The site on the BP74 N-terminal domain-containing protein posed a problem of mixed chemistry. Built largely from loops, with short stretches of strand and helix, it set hydrophobic side chains beside glutamines, a glutamate and exposed backbone. A binder had to cover the greasy surface without burying polar groups that then lacked partners. All structures and binding effects described here were predicted by computation, and none was measured in an experiment.

Target sequence: MYFKFDCPPDPQTFIIQLSDPGSIDEARAMLAGLQPARHIMGQIIKQPAAYNPPWSYHLEPSTIQFFSAAIEVCDANIAAVEEHLDEACGAFLPGCTWCPWRSRLIEEVRHPVEETVRLYLPLISR

Starting minibinder, 84 residues: LSAKDFKNYNEIFMQVMMRSDEEYRRILKNNFSDEALELLEKIAEKILREKLGFSEEEVKEYMKFYRKEMKDHFEYRRRLRRKQ

The two are predicted to dock like this:
């Protein structure tokens, strides 16, 4: 299952994959307003994921947890991680841990758009 | 638990932070000093022993990783503040 978050007031969005049933239920409860919104925490992978354009990184799905504490060590917004990705998992975001304080889930994504598939599908249908 | 129950040291690093979140918030408030680093190192050792059940040898070995990561991060944070 895929979910989208943003980090207000920043306009950027980011897509995560959840496979753990408990995490999916929690994400849906927060989106429905049945639980307080909590921010995302997880481990960076420095490779793009097809479901998460335009970013050059994604979160390892098995490490994603919802968390309420503000830990300065792992806080950065989506664009800042992209801009400093070469330094990530080192002096920046030590231990590959990212916990953007302002992150909140905003929607469940049923069919994430893949740039490569979109380009080929129009050509095939001709 | 032991160090072998985790996929890698990064996973342990995340678990230590999650289990000491209030201490991280309290200690790091406007503070990336050597004294703050020492306090976080002591808290990490306590979490490893008492919450994660690591042996003394596992704590010693892992703490080499933790100290390196946090020292580099603290130097990075201090550099950013000098530029601002």
């Amino acid at each position: 299952m895929y979910f989208k978050f943003d980090c207000p007031p920043d306009p950027q969005t980011f897509i995560i994959q959840l496979s753990d049933p408990g995490s999916i239920d929690e994400a849906r409860a927060m989106l429905a307003g049945l639980q307080p919104a909590r921010h995302i925490m997880g481990q960076i992978i420095k490779q793009p994921a097809a479901y998460n354009p335009p970013w050059s990184y994604h979160l390892e799905p098995s490490t994603i947890q919802f968390f309420s504490a503000a830990i300065e060590v792992c806080d950065a917004n989506i664009a800042a991680v992209e801009e400093h990705l070469d330094e990530a998992c080192g002096a920046f975001l030590p231990g590959c841990t990212w916990c953007p304080w302002r992150s909140r889930l905003i929607e469940e994504v049923r069919h994430p758009v893949e740039e490569t598939v979109r380009l080929y599908l129009p050509l095939i249908s001709r | 638990l032991s160090a072998k129950d985790f996929k890698n040291y990064n996973e342990i690093f995340m678990q230590v932070m999650m289990r000491s979140d209030e201490e991280y918030r309290r200690i790091l408030k406007n503070n990336f000093s050597d004294e703050a680093l020492e306090l976080l190192e002591k808290i990490a050792e306590k979490i490893l022993r008492e919450k994660l059940g690591f042996s003394e040898e596992e704590v010693k070995e892992y703490m080499k990783f933790y100290r390196k990561e946090m020292k580099d991060h603290f130097e990075y944070r201090r550099r950013l503040r000098r530029k601002q």

In the starting model, the binder's helix 1 laid N10, F13, M14, M17 and M18 across a surface that included target M41, F67, V73 and the loop from P94 to T97. Helix 2 reached target I71 and V73, while helix 4 met target E72, A91, F92 and their neighbors. A script chose the mutations, and each candidate was compared with the parent sequence, meaning the best design up to that point.

The first candidate was M17L, which was predicted to worsen binding greatly. In helix 1, the binder's methionine had rested against target I71, V73, C74 and T97. With leucine, the binder shifted position and residue 17 met target Y120 instead. Binder M18 and D21 both lost target F67, and D21 also lost A69. The two side chains are similarly hydrophobic, so the likelier problem was the particular shape of leucine, whose forked end may not have fitted where the flexible methionine did.

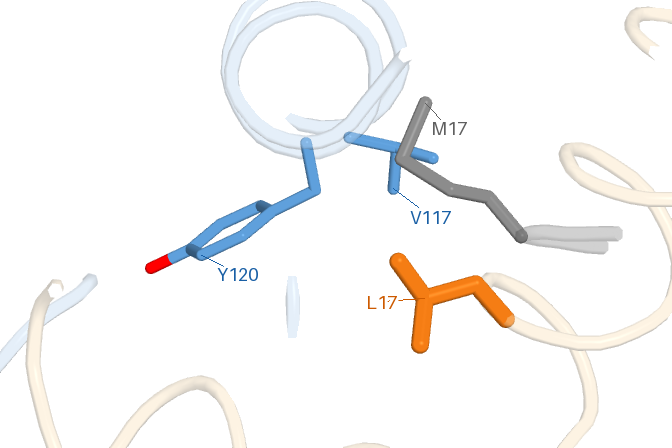
M17L near target V117 and Y120, with the old binder overlaid on the new pose; the old side chain is gray, the new one orange and the target's residues blue. Only one of the repeated predictions is pictured each time, with dashes for its possible hydrogen bonds; the text counts only contacts that most of the models share.

Candidate D72N, modelled against the target, showed essentially no change in affinity. This helix 4 residue lay against target A91 as either aspartate or asparagine. The two are nearly the same size, and the result suggested that the contact did not need a negative charge. The mutation was not kept.

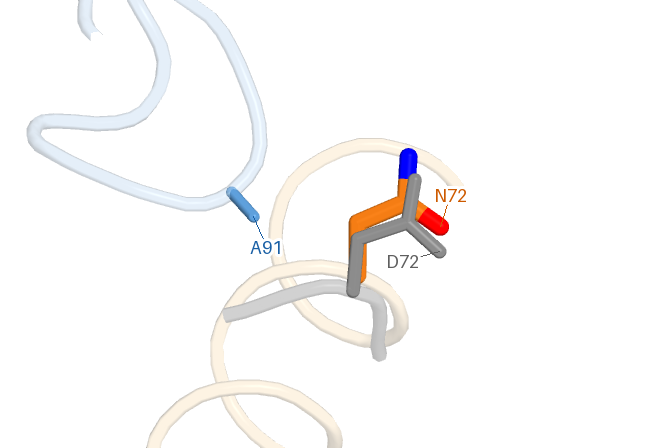
D72N on the binder, beside target A91.

Against the parent sequence, the F13Y candidate lost on predicted affinity. The phenylalanine in helix 1 had covered target P94 and G95. Tyrosine kept those contacts and also reached target T97, while binder D21 came away from target I71. The added hydroxyl may have been costly to bury without a hydrogen bond, or may have nudged the helix. Touching an extra residue brought no benefit, and F13 stayed.

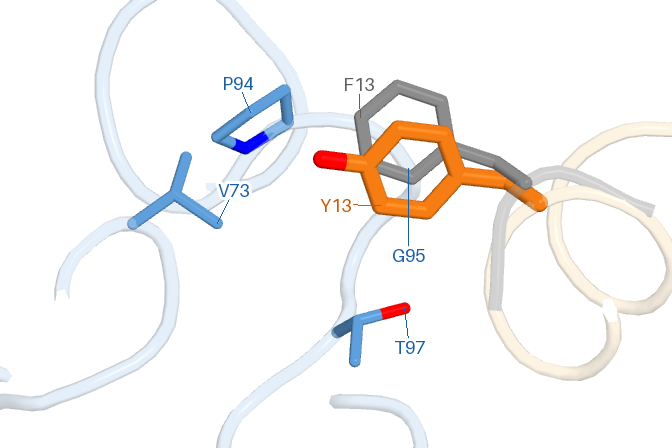
F13Y with target V73, P94, G95 and T97.

Judged against the parent sequence, D21G conferred no appreciable change in predicted binding. The aspartate, in the loop after helix 1, had leaned on target F67, A69 and I71, whereas glycine only grazed A69 and I71. Since the whole side chain could go at little cost, its contacts probably contributed little, as might be expected of a carboxylate against hydrophobic groups. The starting design remained the parent.

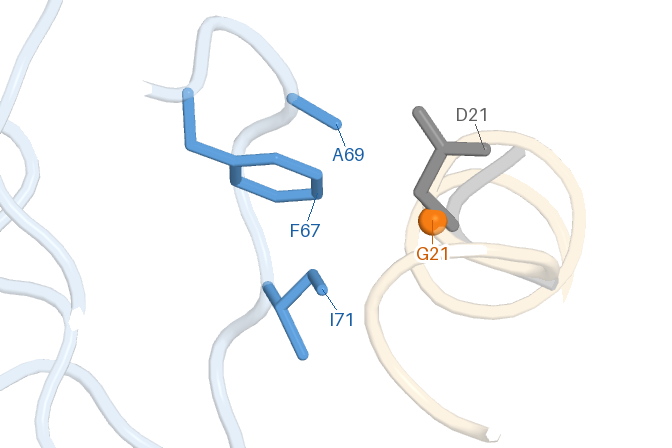
D21G with target F67, A69 and I71.

Next came M14Q, which was predicted to improve binding. Glutamine preserved the packing that this helix 1 methionine had made with target M41, G42 and T97, and added hydrogen bonds to target Q43, Q65 and the backbone of T63. Nearby, binder E11 settled against target Q43 and T63, and binder Q15 formed a hydrogen bond to target Q65, although D21 lost target F67. Glutamine has roughly the reach of methionine but ends in an amide that both donates and accepts hydrogen bonds, which plausibly suited this polar patch. M14Q was carried forward in the parent sequence.

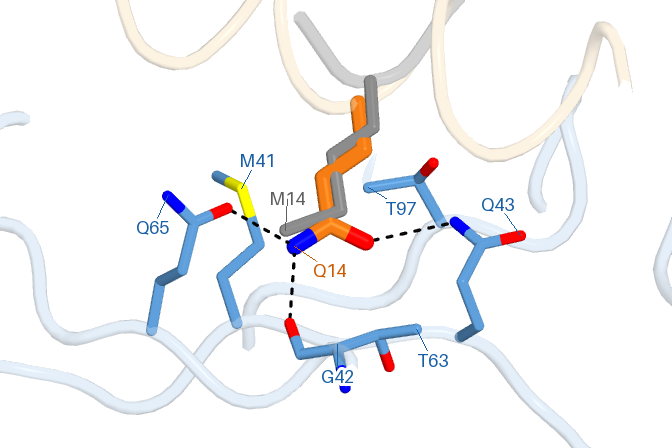
M14Q among target M41, G42, Q43, T63, Q65 and T97.

Candidate F13V, evaluated against the target, showed a large loss in predicted affinity. The ring had lain over target P94 and G95, but the valine variant could not be placed reliably, so its contacts were unknown. Valine is probably too short to cover that flat stretch of loop, and it is less comfortable in a helix. Together with F13Y, this pointed to a preference for an unsubstituted aromatic ring.

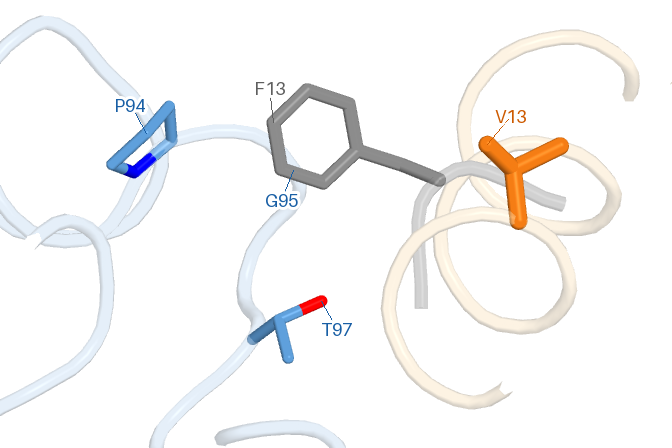
F13V overlaid on the earlier design's pose, with target P94, G95 and T97.

Set against the parent sequence, E69Y came out behind on computed affinity. The glutamate in helix 4 had made a hydrogen bond to the backbone of target G95. Tyrosine replaced that bond with packing against P94 and G95, while binder N10 lost target C96 and binder E11 lost target Q43. A bulky ring seemed a poor exchange for a directed polar contact, and it may also have disturbed the seating of helix 1.

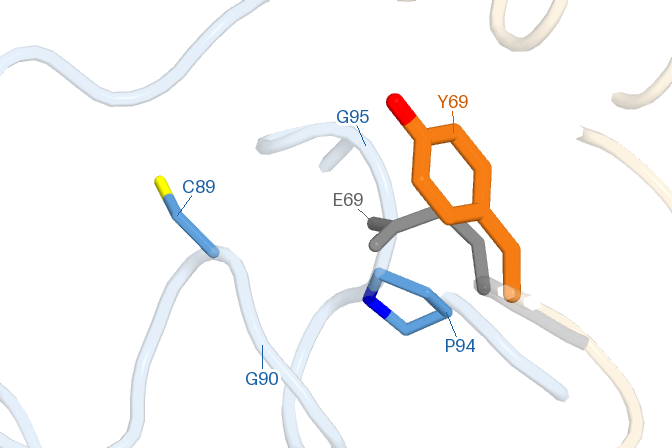
E69Y with target C89, G90, P94 and G95.

Compared with the parent sequence, N10W with Q14V conferred greatly diminished predicted binding. Binder N10 had touched target G95 and C96 and shared a backbone hydrogen bond with target Q43, and Q14 had supplied the polar network one helical turn away. No dependable complex emerged for the variant. Valine cannot make glutamine's side-chain hydrogen bonds, and tryptophan may have crowded the target loop, but the two effects could not be separated.

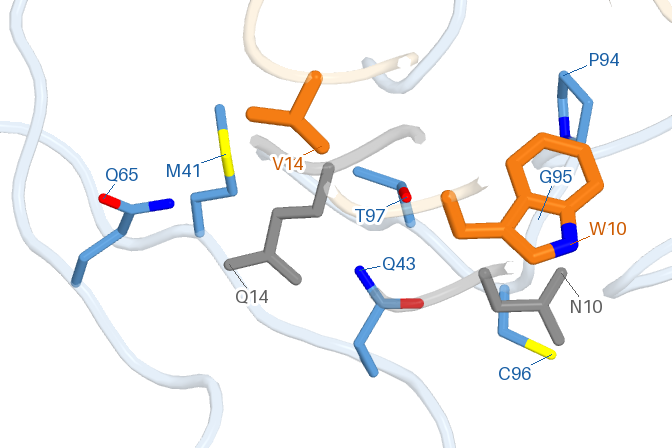
N10W and Q14V with target M41, Q43, Q65 and P94 to T97.

The next candidate combined N31F and F32M, which were predicted to worsen binding sharply. Both lay in the loop after helix 2, where N31 had only brushed target E72 and F32 had rested against it. The variant's placement was uncertain, and those modest contacts did not explain so large a loss. An effect on the binder's own fold was possible.

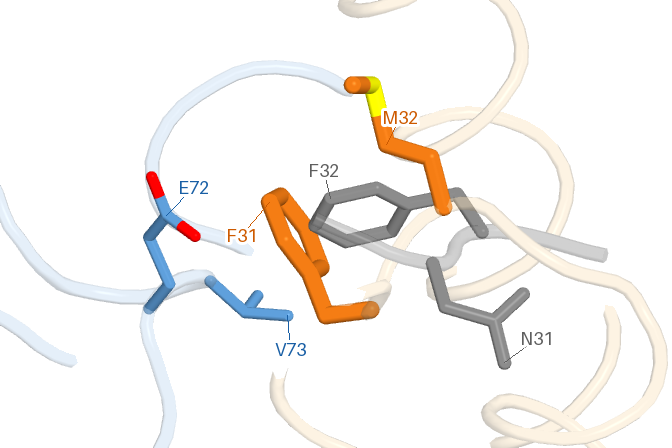
N31F and F32M beside target E72 and V73.

Candidate M17R with R77N, modelled against the target, showed a large drop in affinity. M17 had occupied the hydrophobic patch around target I71 and V73, and R77 in helix 4 had hydrogen-bonded to the backbone of target E72. With no trustworthy arrangement to inspect, two explanations remained open. Arginine at 17 would bring a charge into greasy surroundings, and asparagine at 77 would probably fall short of the target backbone.

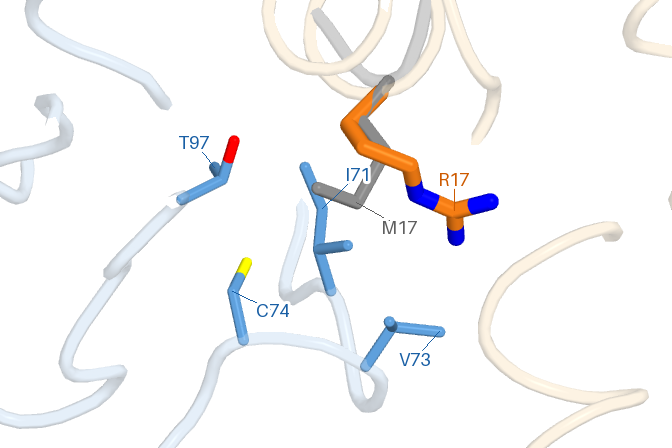
M17R with target I71, V73, C74 and T97.

Against the parent sequence, M17I with N30Y roughly tied on predicted affinity. Of the methionine's target contacts, isoleucine kept only I71. In the binder's loop, tyrosine gave up the backbone hydrogen bond between N30 and target E72 and scarcely reached that residue. Binder Y24 also lost target V73, but F13 gained target T97 and R77 gained a salt bridge with target E72, which may have offset the losses. Position 17 could therefore accept a branched side chain in this setting, though the contacts did not explain why isoleucine fared so differently from leucine. Neither mutation was kept.

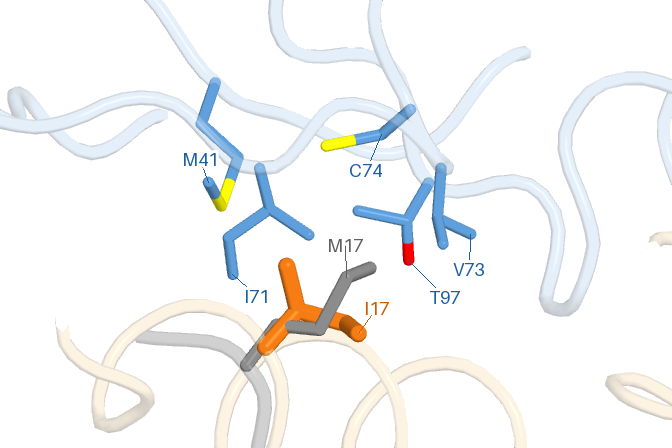
M17I with target M41, I71, V73, C74 and T97.

Judged against the parent sequence, N10L with M70R conferred much weaker predicted binding. N10 had sat by target Q43, G95 and C96, and M70 in helix 4 had touched target V73. The variant gave no reliable binding geometry. Leucine removed a small amide from a polar neighborhood, and arginine would have put a charge near the target's valine, so either could have been responsible.

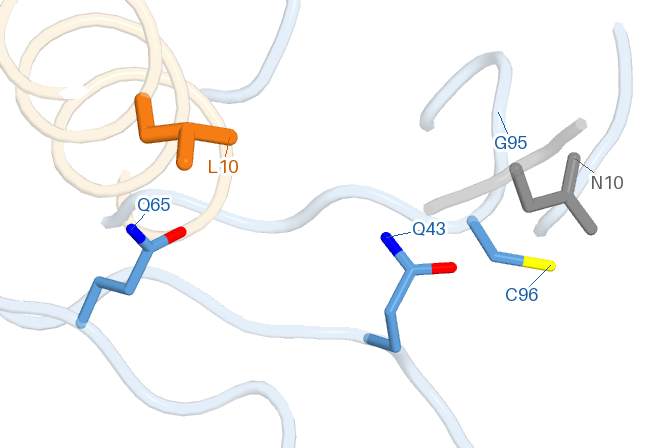
N10L overlaid on the earlier design's pose, with target Q43, Q65, G95 and C96.

Then came K29M with Y76P, a pair predicted to worsen binding severely. K29, in a binder loop, had made only glancing contact with target E72, whereas Y76 in helix 4 had covered target A91 and F92. The new contacts could not be established. Proline was the likelier cause, since it removes the aromatic ring and interrupts a helix's backbone hydrogen bonding, but it was not tested alone.

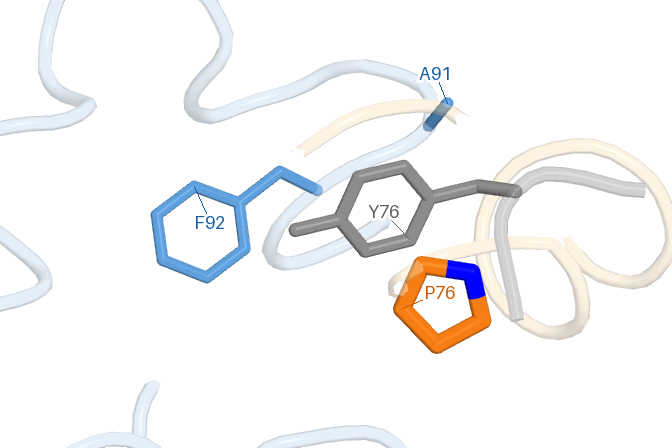
Y76P overlaid on the earlier design's pose, with target A91 and F92.

Candidate D21P with D72S, assessed against the target, showed a large loss in computed affinity. In the parent, D21 had touched target A69 and I71 and D72 had touched target A91; the variant found no convincing placement. Neither charge had seemed necessary in the D21G and D72N candidates. Proline's restricted backbone may instead have distorted the loop after helix 1, although a cost from the shorter serine could not be excluded.

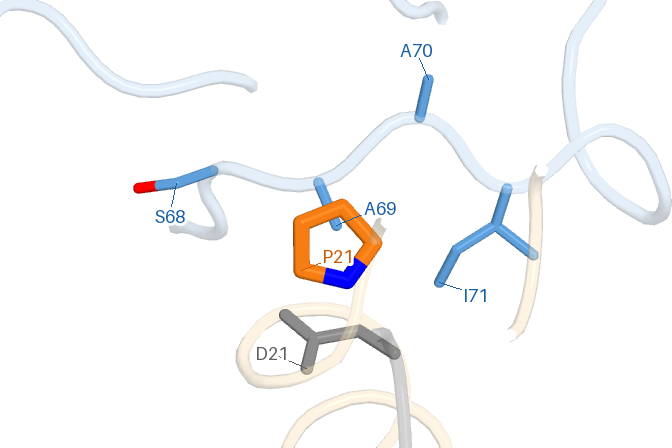
D21P overlaid on the earlier design's pose, with target S68, A69, A70 and I71.

Against the parent sequence, N10Y with E11T lost heavily on predicted affinity. N10 had fitted against target G95 and C96, and its helix 1 neighbor E11 against target Q43 and T63. The variant's complex was too uncertain to interpret. Tyrosine may have been too large, and threonine is shorter and less favorable in a helix than glutamate. Tryptophan, leucine and tyrosine at position 10 had all accompanied large losses, but always alongside a second mutation.

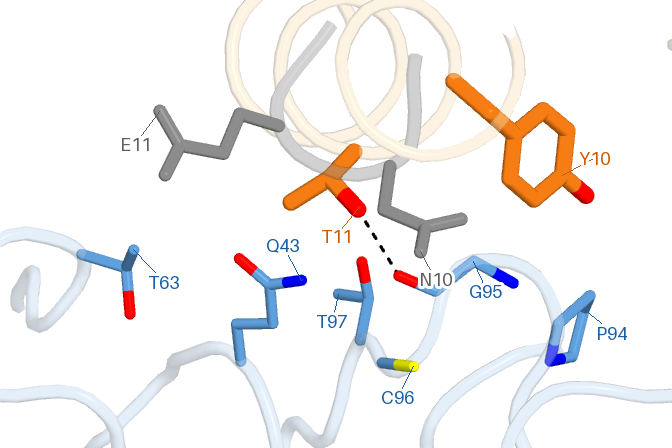
N10Y and E11T with target Q43, T63 and P94 to T97.

Judged against the parent sequence, Y24F with N30G conferred improved predicted binding. In helix 2, phenylalanine kept the tyrosine's contact with target I71 but not with V73, and glycine preserved the loop's backbone hydrogen bond to target E72. Binder K29 gained its own backbone hydrogen bond to E72, F13 reached target V73, and R25 met target A70. Meanwhile M17 lost target C74 and T97, and D21 lost target A69. Removing the hydroxyl may have suited the hydrophobic patch, and glycine may have let the loop settle around E72, but neither mutation could be credited alone. Both were carried forward.

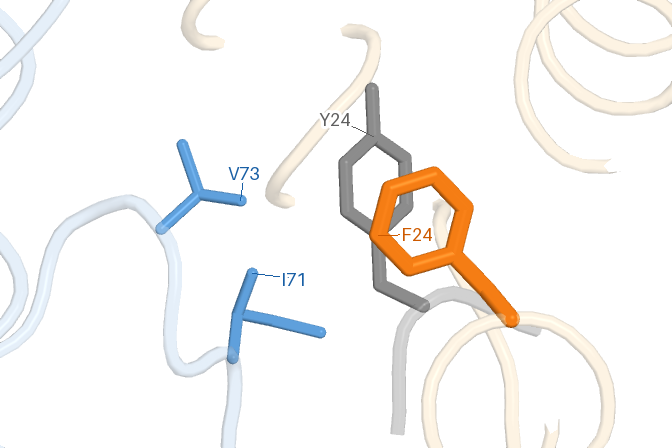
Y24F beside target I71 and V73.

That candidate, carrying M14Q, Y24F and N30G, was the best overall. It was predicted to bind far better than the starting design, and its interface was modelled with confidence.

Final sequence: LSAKDFKNYNEIFQQVMMRSDEEFRRILKGNFSDEALELLEKIAEKILREKLGFSEEEVKEYMKFYRKEMKDHFEYRRRLRRKQ

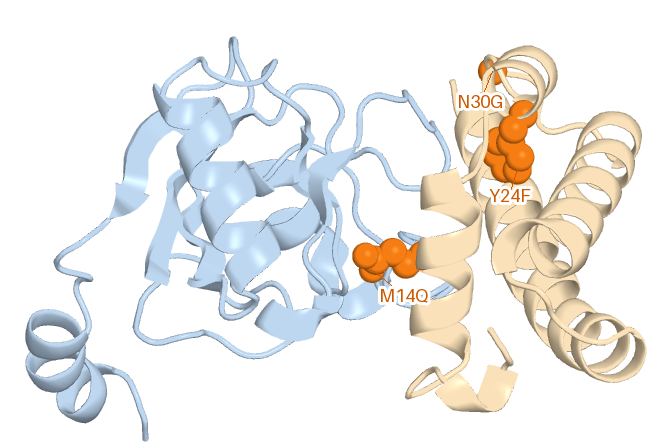
The whole final complex, with the target in pale blue, the binder in pale orange and the side chains that differ from the start as orange spheres.

Taken together, the predictions favored a binder whose helix 1 matched the target's chemistry patch by patch. The clearest preferences were glutamine at 14, bonding to target Q43, Q65 and T63, and phenylalanine at 13, covering target P94 and G95. Position 17 appeared to need a suitably shaped hydrophobic side chain near target I71 and V73, with methionine retained and isoleucine tolerated in one pairing. On helix 4, glutamate at 69 was preferred to tyrosine beside the backbone of target G95. Phenylalanine at 24 and glycine at 30 were favored as a pair, facing target I71 and E72. Binder N10, M70, Y76 and R77 looked worth keeping on the weaker evidence of paired mutations, and H73 lay in the interface but was never varied. Positions 21 and 72 did not appear to need their charge.

The predictions disfavored valine or tyrosine at 13 and leucine at 17. Less certainly, they argued against larger hydrophobic residues at 10, arginine facing target V73, proline at 21 or 76, and the combined replacement of binder N31 and F32.